The target is a bacterial putative pre-16S rRNA nuclease.

Target sequence: MKRILCLDVGTKRIGVAISDPFGWTAQGLETIARQNAAKDFGKIADLCHSYEVEHVIVGIPLNQEGEVGKEANKINRFQKKLQVFFEEKKMPLLVEGWDERYSTAEAEERLIEMDVSRAKRRKVIDKMAAVIILESYLREHS

Starting nanobody, numbered sequentially along the chain: QVQLVETGGGLVQPGGSLRLSCTASGFSFSNRYMTWYRQAPGKQRELVAVIKPITGETNYTDSVRGRFTISRDNTKNMVYLQMNSLKPEDTAVYYCNVDGLLSWGQGTQVTVSS

Here is the predicted structure of the unmutated complex.
């Protein structure tokens, strides 16, 4: 089975999670320090090649009413640019948005439950959020 | 406070057997998937086996199917990997993991060599 890569796109960092080959579990993979679109997309493409990914999920932070606000618009544009980048590179990958309204808050709560220090939580929060988004996706498609 | 401790590794001849154990603490794992991964030097960490929490359904990477068996004991918060018919290509550090964790334990070394 091909892997699913999940992105939690922030202003400064992108949290990355990946599914196991069976689509049963989500594992935190890394955190990308954002530089510019070309470099960021290049790093994502490299991960997709390394793990033979055929499907990329991008978390979309809808507002509490389930509507697209300013933050979600920024992420929608990122998703569209990433799709174009893959098409230009002739990578047959599906890039899909996924509703993740509360993933960061849930990530913080989970890290606190795991007794992770405040300093370390700041370093891994985006990666944990990506795990939570991917877990949600896998539950819906199991 | 969440800890994963792998034990049971060692040096074994081809065709031999080992049983790995993993104790998970500081986190409820009874409703979570448990996995074994392995990593040989210079290679990516790869999935070996996975077990579902409630049904106990299992799945395996093709290279170990029929030779390895994953099992769990929720009352002891433990997961196991029975490894039979070991081959030199099974040489790696083996890690257990719980679904939703970001960190790895130290792992346990398995070396299959004549």
């Amino acid at each position: 089975m091909k892997r699913i890569l999940c992105l939690d796109v922030g202003t400064k960092r992108i949290g990355v999670a990946i599914s196991d080959p069976f689509g049963w579990t989500a594992q935190g993979l890394e955190t990308i320090a954002r530089q510019n679109a070309a470099k960021d997309f290049g790093k994502i493409a490299d991960l997709c090649h390394s793990y033979e990914v055929e499907h990329v999920i991008v978390g979309i932070p809808l507002n509490q009413e389930g509507e697209v606000g300013k933050e979600a618009n920024k992420i929608n544009r990122f998703q569209k640019k990433l799709q174009v980048f893959f098409e230009e590179k002739k990578m047959p990958l599906l890039v899909e948005g996924w509703d993740e309204r509360y993933s960061t808050a849930e990530a913080e709560e989970r890290l606190i439950e795991m007794d992770v220090s405040r300093a370390k939580r700041r370093k891994v929060i985006d990666k944990m959020a990506a795990v939570i988004i991917l877990e949600s996706y896998l539950r819906e498609h199991s | 406070q969440v800890q994963l401790v792998e034990t049971g590794g060692g040096l074994v001849q081809p065709g031999g057997s080992l049983r790995l154990s993993c104790t998970a603490s500081g986190f409820s794992f009874s409703n979570r998937y448990m996995t074994w991964y392995r990593q040989a030097p210079g290679k990516q960490r790869e999935l070996v086996a996975v077990i579902k929490p409630i049904t106990g359904e299992t799945n395996y990477t093709d290279s170990v199917r029929g030779r390895f068996t994953i099992s769990r004991d929720n009352t002891k918060n433990m997961v196991y990997l029975q490894m039979n018919s070991l081959k030199p290509e099974d040489t790696a550090v083996y890690y257990c993991n719980v679904d939703g964790l970001l960190s790895w334990g130290q792992g346990t070394q398995v070396t299959v060599s004549s």

All structures and binding outcomes here come from computation, and none has been measured.

Q: What happens when the binder's CDR2 receives V50F and K52I?

A: The pair is predicted to be very harmful. In the starting design, which is the first template, Val50 rests against Phe22 and Trp24 of a target loop, and Lys52 also lies against Trp24. The variant cannot be placed reliably on the target. Phenylalanine may crowd these aromatic rings, or branched isoleucine may fit less well than flexible lysine.

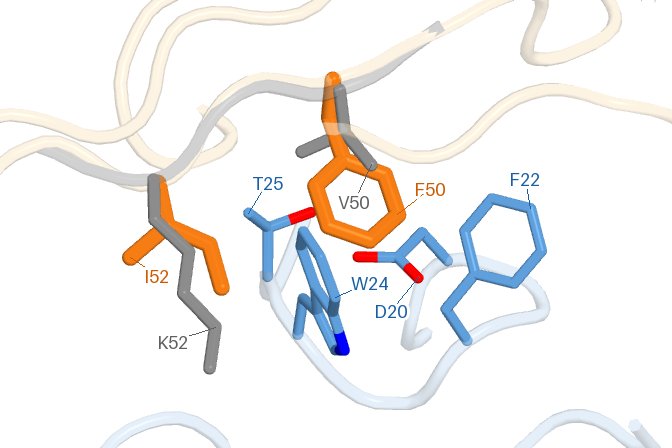
V50F and K52I laid onto the earlier pose near target Asp20, Phe22, Trp24 and Thr25, with old side chains gray, new ones orange and target residues blue. These views use one predicted model apiece and draw its polar contacts as dashes; the text goes by what most predictions agree on, which may be fewer bonds.

Q: How does the binder respond to N59G in CDR2 with D99L in CDR3?

A: A much weaker binder is expected, with no dependable binding geometry. The template's Asn59 contacts target Phe22 and Trp24, and glycine leaves no side chain to do so. Binder Asp99 touches target Thr25 and sits near the similarly negative Glu135. Leucine removes that charge but brings a greasy group to a partly polar site. Either replacement could be responsible.

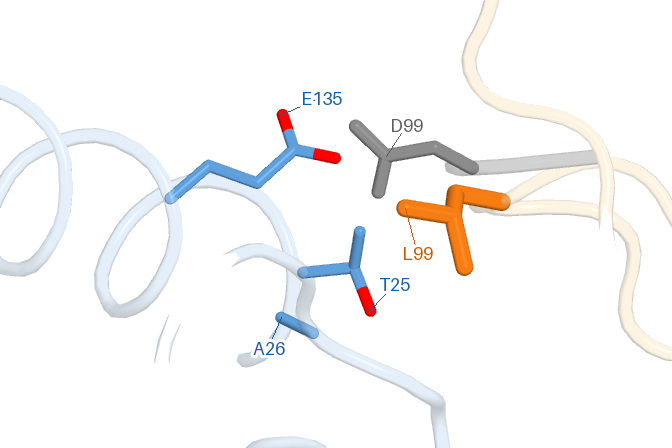
D99L with target Thr25, Ala26 and Glu135.

Q: What about D99R alone, in CDR3?

A: This replacement is predicted to be severely harmful. On charge alone, arginine should suit target Glu135 better than aspartate does, yet no credible complex emerges. A likely inference is that the space beside target Thr25 cannot hold such a long side chain, whatever its charge.

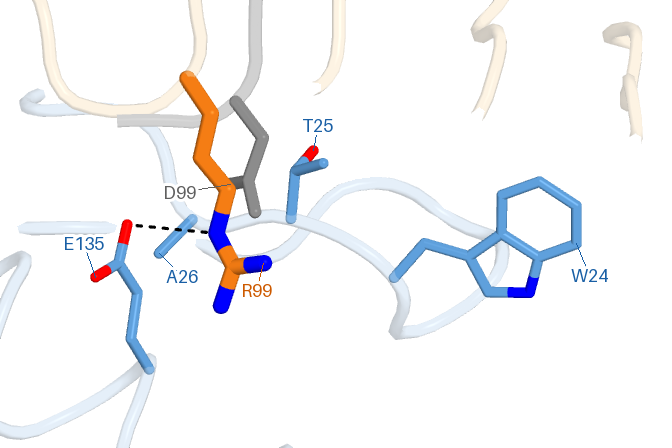
D99R with target Trp24, Thr25, Ala26 and Glu135.

Q: What follows from R32D in CDR1 together with G100V in CDR3?

A: The variant is expected to bind far more weakly, and its placement is uncertain. Binder Arg32 lies near the positive target Arg110, so aspartate might seem a better partner. Binder Gly100, however, grazes target Ala26, Arg110, Met114, Met128, Val131 and Glu135. With so many neighbours there may be no room for valine, though the charge reversal could also contribute.

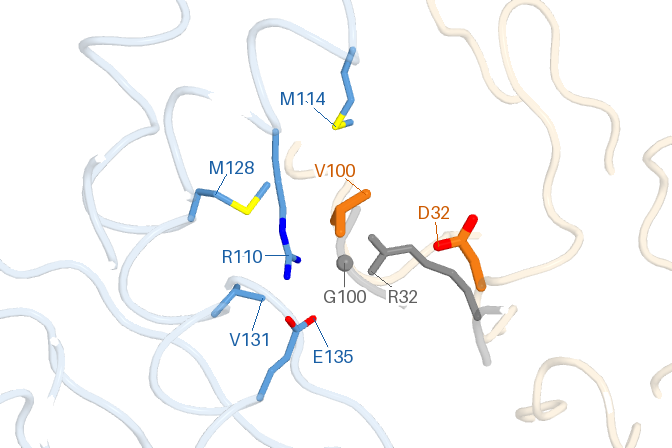
G100V and R32D with target Arg110, Met114, Met128, Val131 and Glu135.

Q: How does Y33N in CDR1 fare alongside G100R in CDR3?

A: Together they are predicted to be very harmful, leaving no trustworthy pose. The binder gives up the Tyr33 ring that lies against target Trp24 and Thr25, and puts a long cation in Gly100's place near target Arg110. Crowding at position 100 would fit both this variant and the valine one, but neither isolates it.

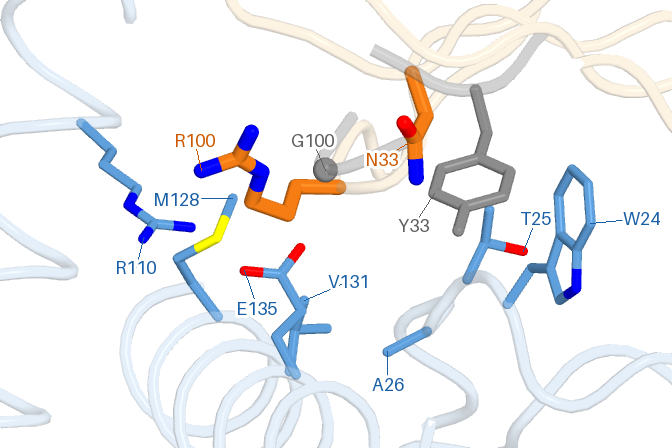
G100R and Y33N with target Trp24, Thr25, Ala26, Arg110, Met128, Val131 and Glu135.

Q: What is the effect of F29G in CDR1 and L101N in CDR3?

A: The pair is predicted to be helpful, and this variant becomes the template. Binder position 29 has no lasting contact with the target as either residue, and Asn101 brushes target Met114 just as leucine does. Elsewhere, framework Gln44 gains a hydrogen bond to target Ser50. The local contacts do not explain the gain, which may reflect a change in how the loops settle.

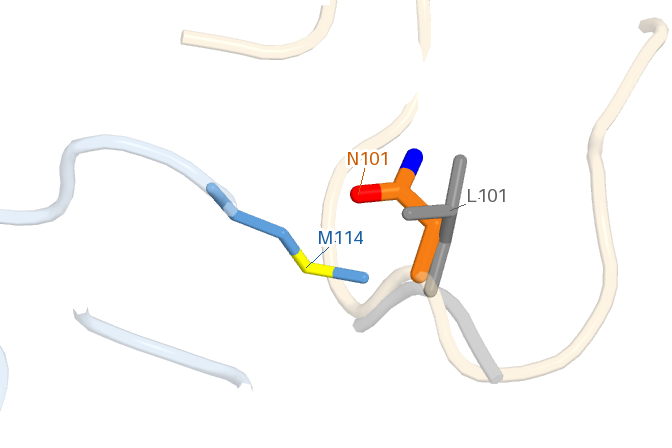
L101N with target Met114.

Q: What comes of S30D in CDR1 with D99S in CDR3?

A: A stronger binder is expected, so both replacements enter the template. Neither residue at binder position 30 engages the target consistently. Ser99 touches target Thr25 more lightly than aspartate does and no longer holds a negative charge near Glu135. Unlike leucine or arginine, serine plausibly relieves the repulsion without adding bulk, although Asp30 may share the credit.

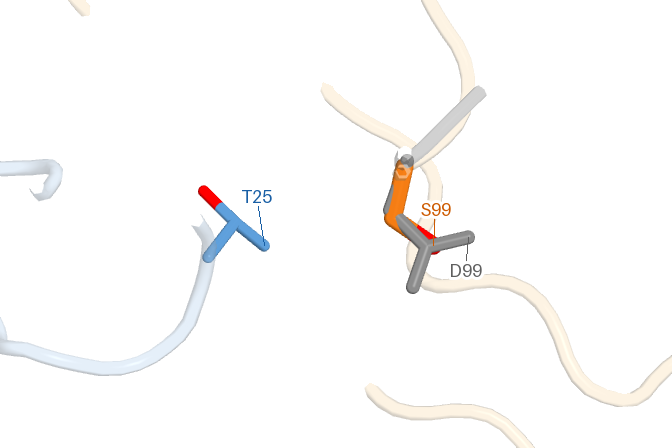
D99S with target Thr25.

Q: And if E57W in CDR2 is combined with S99D in CDR3?

A: The predicted harm is large, and the binder has no well-defined position on the target. The template's Glu57 lies against target Trp24, where a second bulky ring may not fit. Asp99 presumably restores the repulsion with target Glu135. Earlier templates dock with that aspartate, so the tryptophan may well play a part.

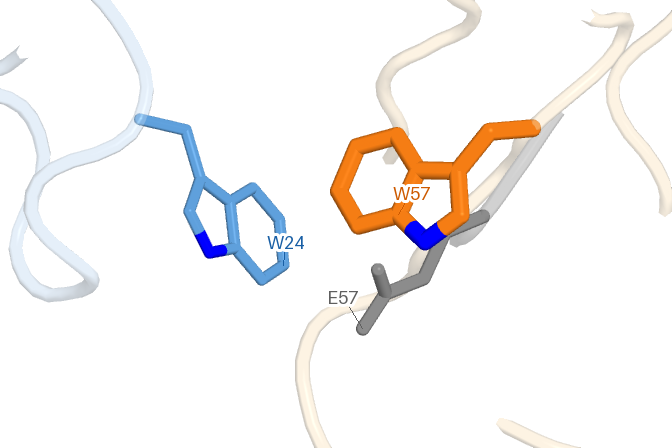
E57W with target Trp24.

Q: Where do Y33A in CDR1 and N59T in CDR2 lead?

A: This variant is expected to be a much weaker binder, without a reliable docking arrangement. Both replacements alter residues that meet the target's aromatic loop: Tyr33 at Trp24 and Thr25, and Asn59 at Phe22 and Trp24. Alanine removes a ring and threonine adds a branch near the backbone, which together may spoil the fit.

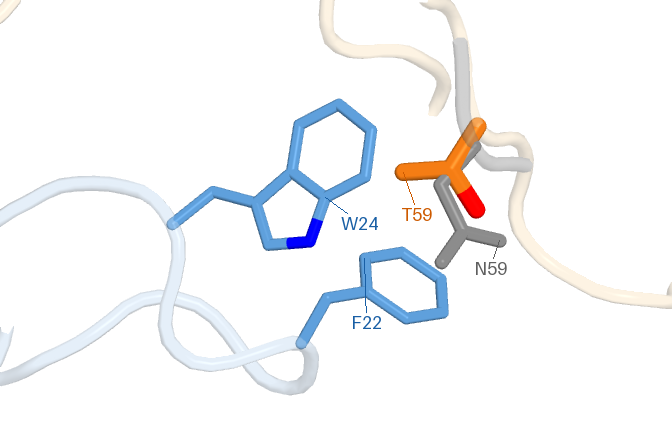
N59T with target Phe22 and Trp24.

Q: What do Y33M in CDR1 and T58I in CDR2 do?

A: They are predicted to be strongly harmful. Met33 only skims target Trp24 and Thr25, and Ile58 loses threonine's faint contact with Trp24. Binder Leu47 comes away from target Pro21 and Phe22, and binder Val50 from Phe22. Binder Arg32 gains a salt bridge to target Glu113 but also nears Arg110, while binder Tyr37 gains a hydrogen bond to Thr25. The new polar contacts apparently cannot make up for the lost hydrophobic ones.

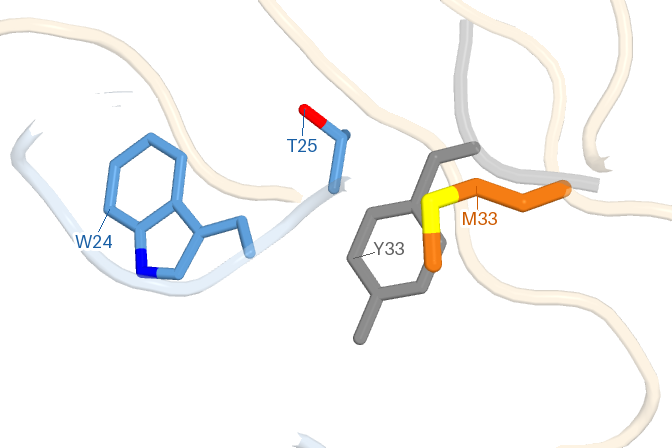
Y33M with target Trp24 and Thr25.

Q: How do Y33F in CDR1 and N59L in CDR2 compare with the template?

A: Far weaker binding is expected, and no convincing complex forms. Phenylalanine keeps the ring that meets target Trp24 and Thr25, dropping only the hydroxyl. Leucine resembles asparagine in size but is nonpolar. Greater hydrophobicity might seem suited to target Phe22 and Trp24, so the result suggests that exact shape or polarity matters more here.

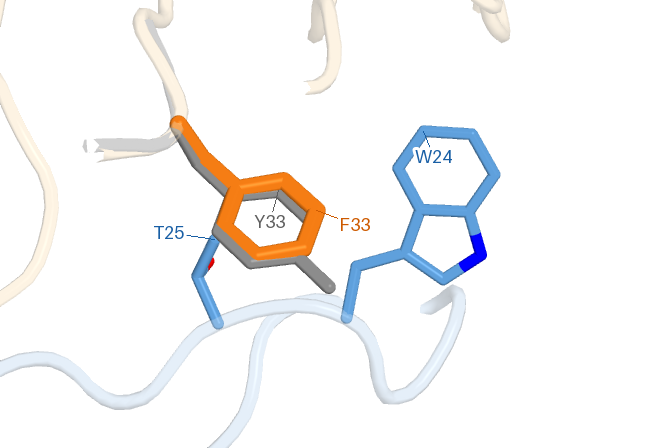
Y33F with target Trp24 and Thr25.

Q: What if the binder takes Y33T in CDR1 and N59Y in CDR2?

A: This combination is predicted to be very harmful, and the pose is again unresolved. It removes the ring beside target Trp24 and Thr25 and adds one beside Phe22 and Trp24. Tyrosine may be too large for Asn59's place, but every replacement at binder position 59 so far has had a partner, which leaves the cause open.

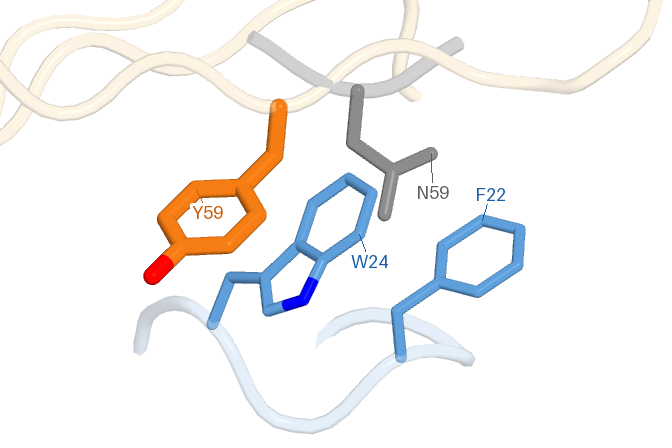
N59Y with target Phe22 and Trp24.

Q: What results from V50P and T58V, both in CDR2?

A: The variant is expected to be a far weaker binder. Pro50 still rests against target Phe22 and Trp24, and Val58 grazes Trp24 as threonine does, so the contacts offer no explanation. Proline lacks a backbone NH and may disturb the binder's own strand.

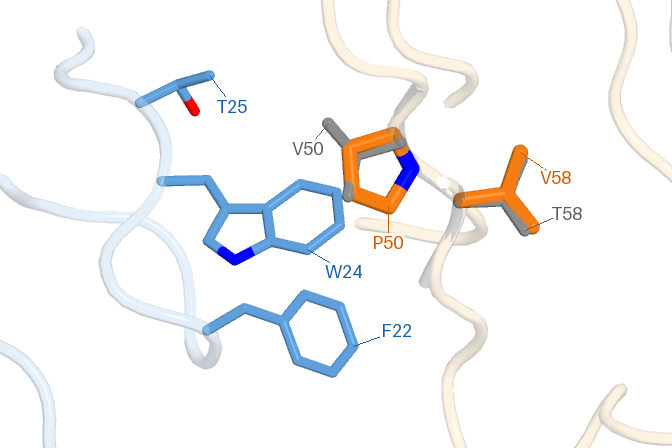
V50P and T58V with target Phe22, Trp24 and Thr25.

Q: What does Y33P do by itself in CDR1?

A: It is predicted to be helpful and joins the template. Pro33 keeps the contact with target Thr25 but gives up Trp24. Binder Ser99 now sits firmly against Thr25 and hydrogen bonds to the backbone of target Ala26. These gains seem to outweigh binder Val50 leaving target Phe22 and binder Arg32 approaching Arg110.

The tyrosine ring is therefore dispensable in the predictions, and proline may let CDR3 settle closer. The earlier losses involving position 33 could stem from the accompanying replacements or from different backbone preferences.

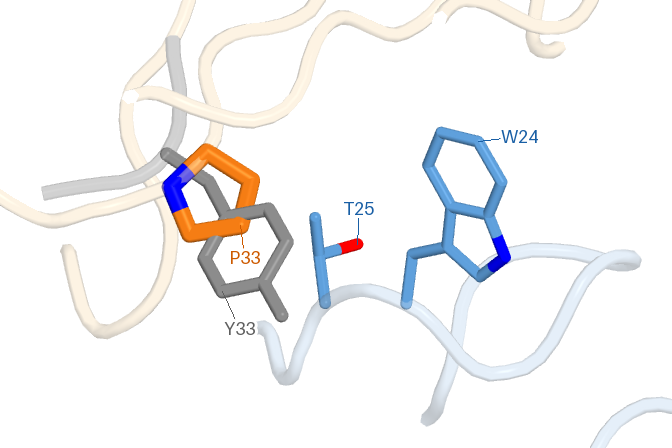
Y33P with target Trp24 and Thr25.

Q: What is the outcome of S28K in CDR1?

A: The replacement is predicted to be harmless but brings no clear gain, so the template keeps serine. Ser28 makes no persistent contact, while lysine just reaches target Glu113. The charges are complementary, but a glancing encounter at an exposed edge is probably worth little.

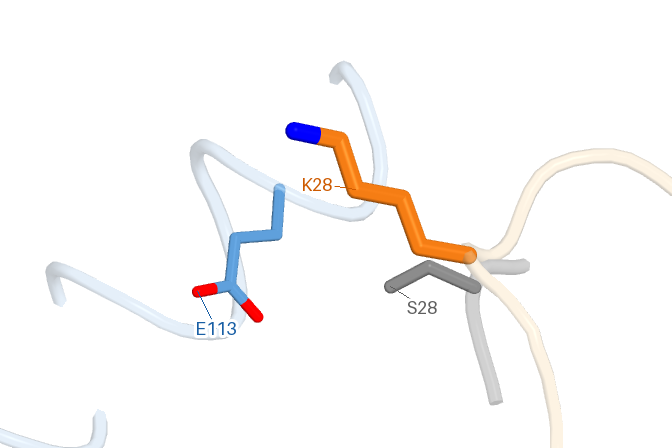
S28K with target Glu113.

Q: How do the adjacent CDR1 replacements P33G and M34A perform?

A: A stronger binder is expected, and the variant becomes the template. Gly33 touches target Thr25 more lightly than proline, and Ala34 picks up a slight contact there that methionine lacks. Binder Val50 regains target Phe22, Pro53 meets Trp24 and Val2 meets Met114, while Gln44 leaves target Tyr51.

The smaller residues may let neighbouring parts of the binder close in, though their effects cannot be separated. Since Ala33 appears in a much poorer variant, smallness alone may not suffice at that position.

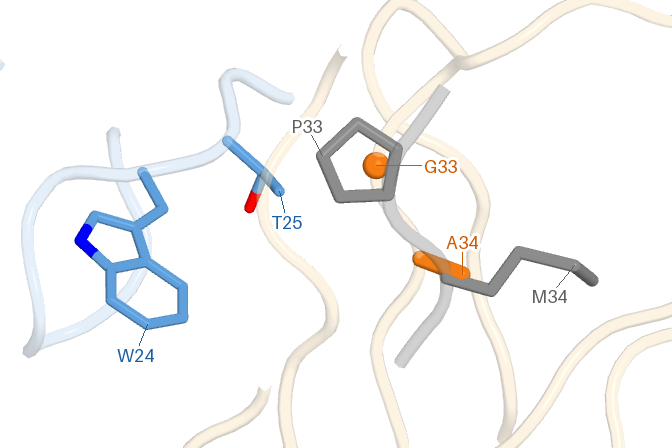
P33G and M34A with target Trp24 and Thr25.

Q: What happens with K52R and N59T in CDR2?

A: The pair is predicted to be harmful, and the template stays. Arg52 keeps lysine's contact with target Trp24 but loses Ser142, while Thr59 still meets Phe22 and Trp24. Binder Pro53 gains target Thr25, but binder Arg32 loses a salt bridge to target Glu135. Even conservative replacements here may shift the binder enough to break a contact elsewhere.

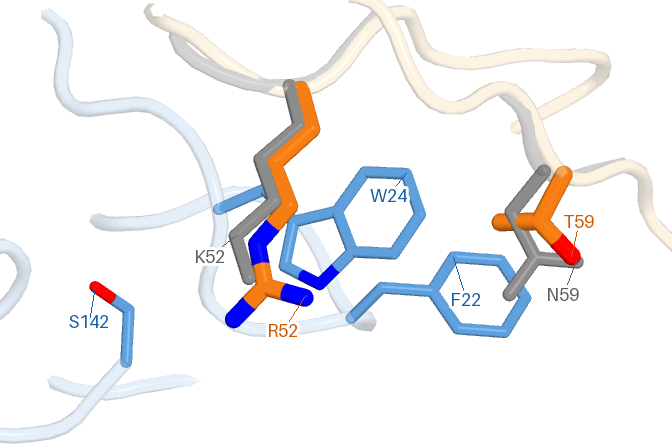
N59T and K52R with target Phe22, Trp24 and Ser142.

The best design overall carries F29G, S30D, Y33G, M34A, D99S and L101N relative to the start. It is expected to be a much stronger binder, and its interface is modelled with confidence.

Final sequence: QVQLVETGGGLVQPGGSLRLSCTASGFSGDNRGATWYRQAPGKQRELVAVIKPITGETNYTDSVRGRFTISRDNTKNMVYLQMNSLKPEDTAVYYCNVSGNLSWGQGTQVTVSS

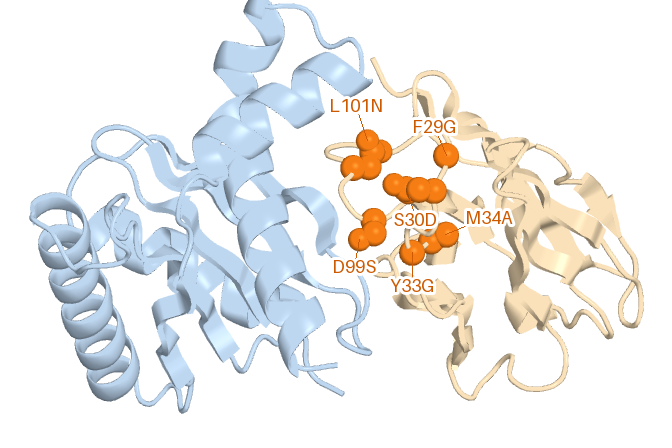
The whole final complex, with the target pale blue, the binder pale orange and side chains that differ from the start as orange spheres.

The predictions favor a close fit around the target's Pro21, Phe22, Trp24 and Thr25 loop. Binder Leu47 and Val50 supply aliphatic surface, Lys52, Pro53, Glu57 and Asn59 surround Trp24, and Thr35 meets Thr25. Glycine or proline at binder position 33 is preferred to the original tyrosine, with Gly33 and Ala34 the best combination seen.

Along the target's adjoining strand, they favor small or polar CDR3 residues. Binder Asn97 hydrogen bonds to Gln27, and Ser99 to the Ala26 backbone. Gly100 and Asn101 pair backbone to backbone with Ala26 and Gly28, while framework Trp104 covers Gln27.

On the target's helices, hydrophobic Leu102 lies against Val124, Lys127 and Met128, and Val2 against Met114. Binder Gln1 hydrogen bonds to Met114 and Lys120. Target Glu135 takes a hydrogen bond from the Gly100 backbone and a salt bridge from Arg32, despite the nearby target Arg110.

The predictions argue against large or charged side chains at binder position 99, added bulk at 100, extra aromatic rings at 50, 57 or 59, and proline at 50. Most of these warnings rest on paired replacements, and only the one against Arg99 is isolated. Overall, the predictions favor compact side chains that let the binder lie close and form backbone hydrogen bonds.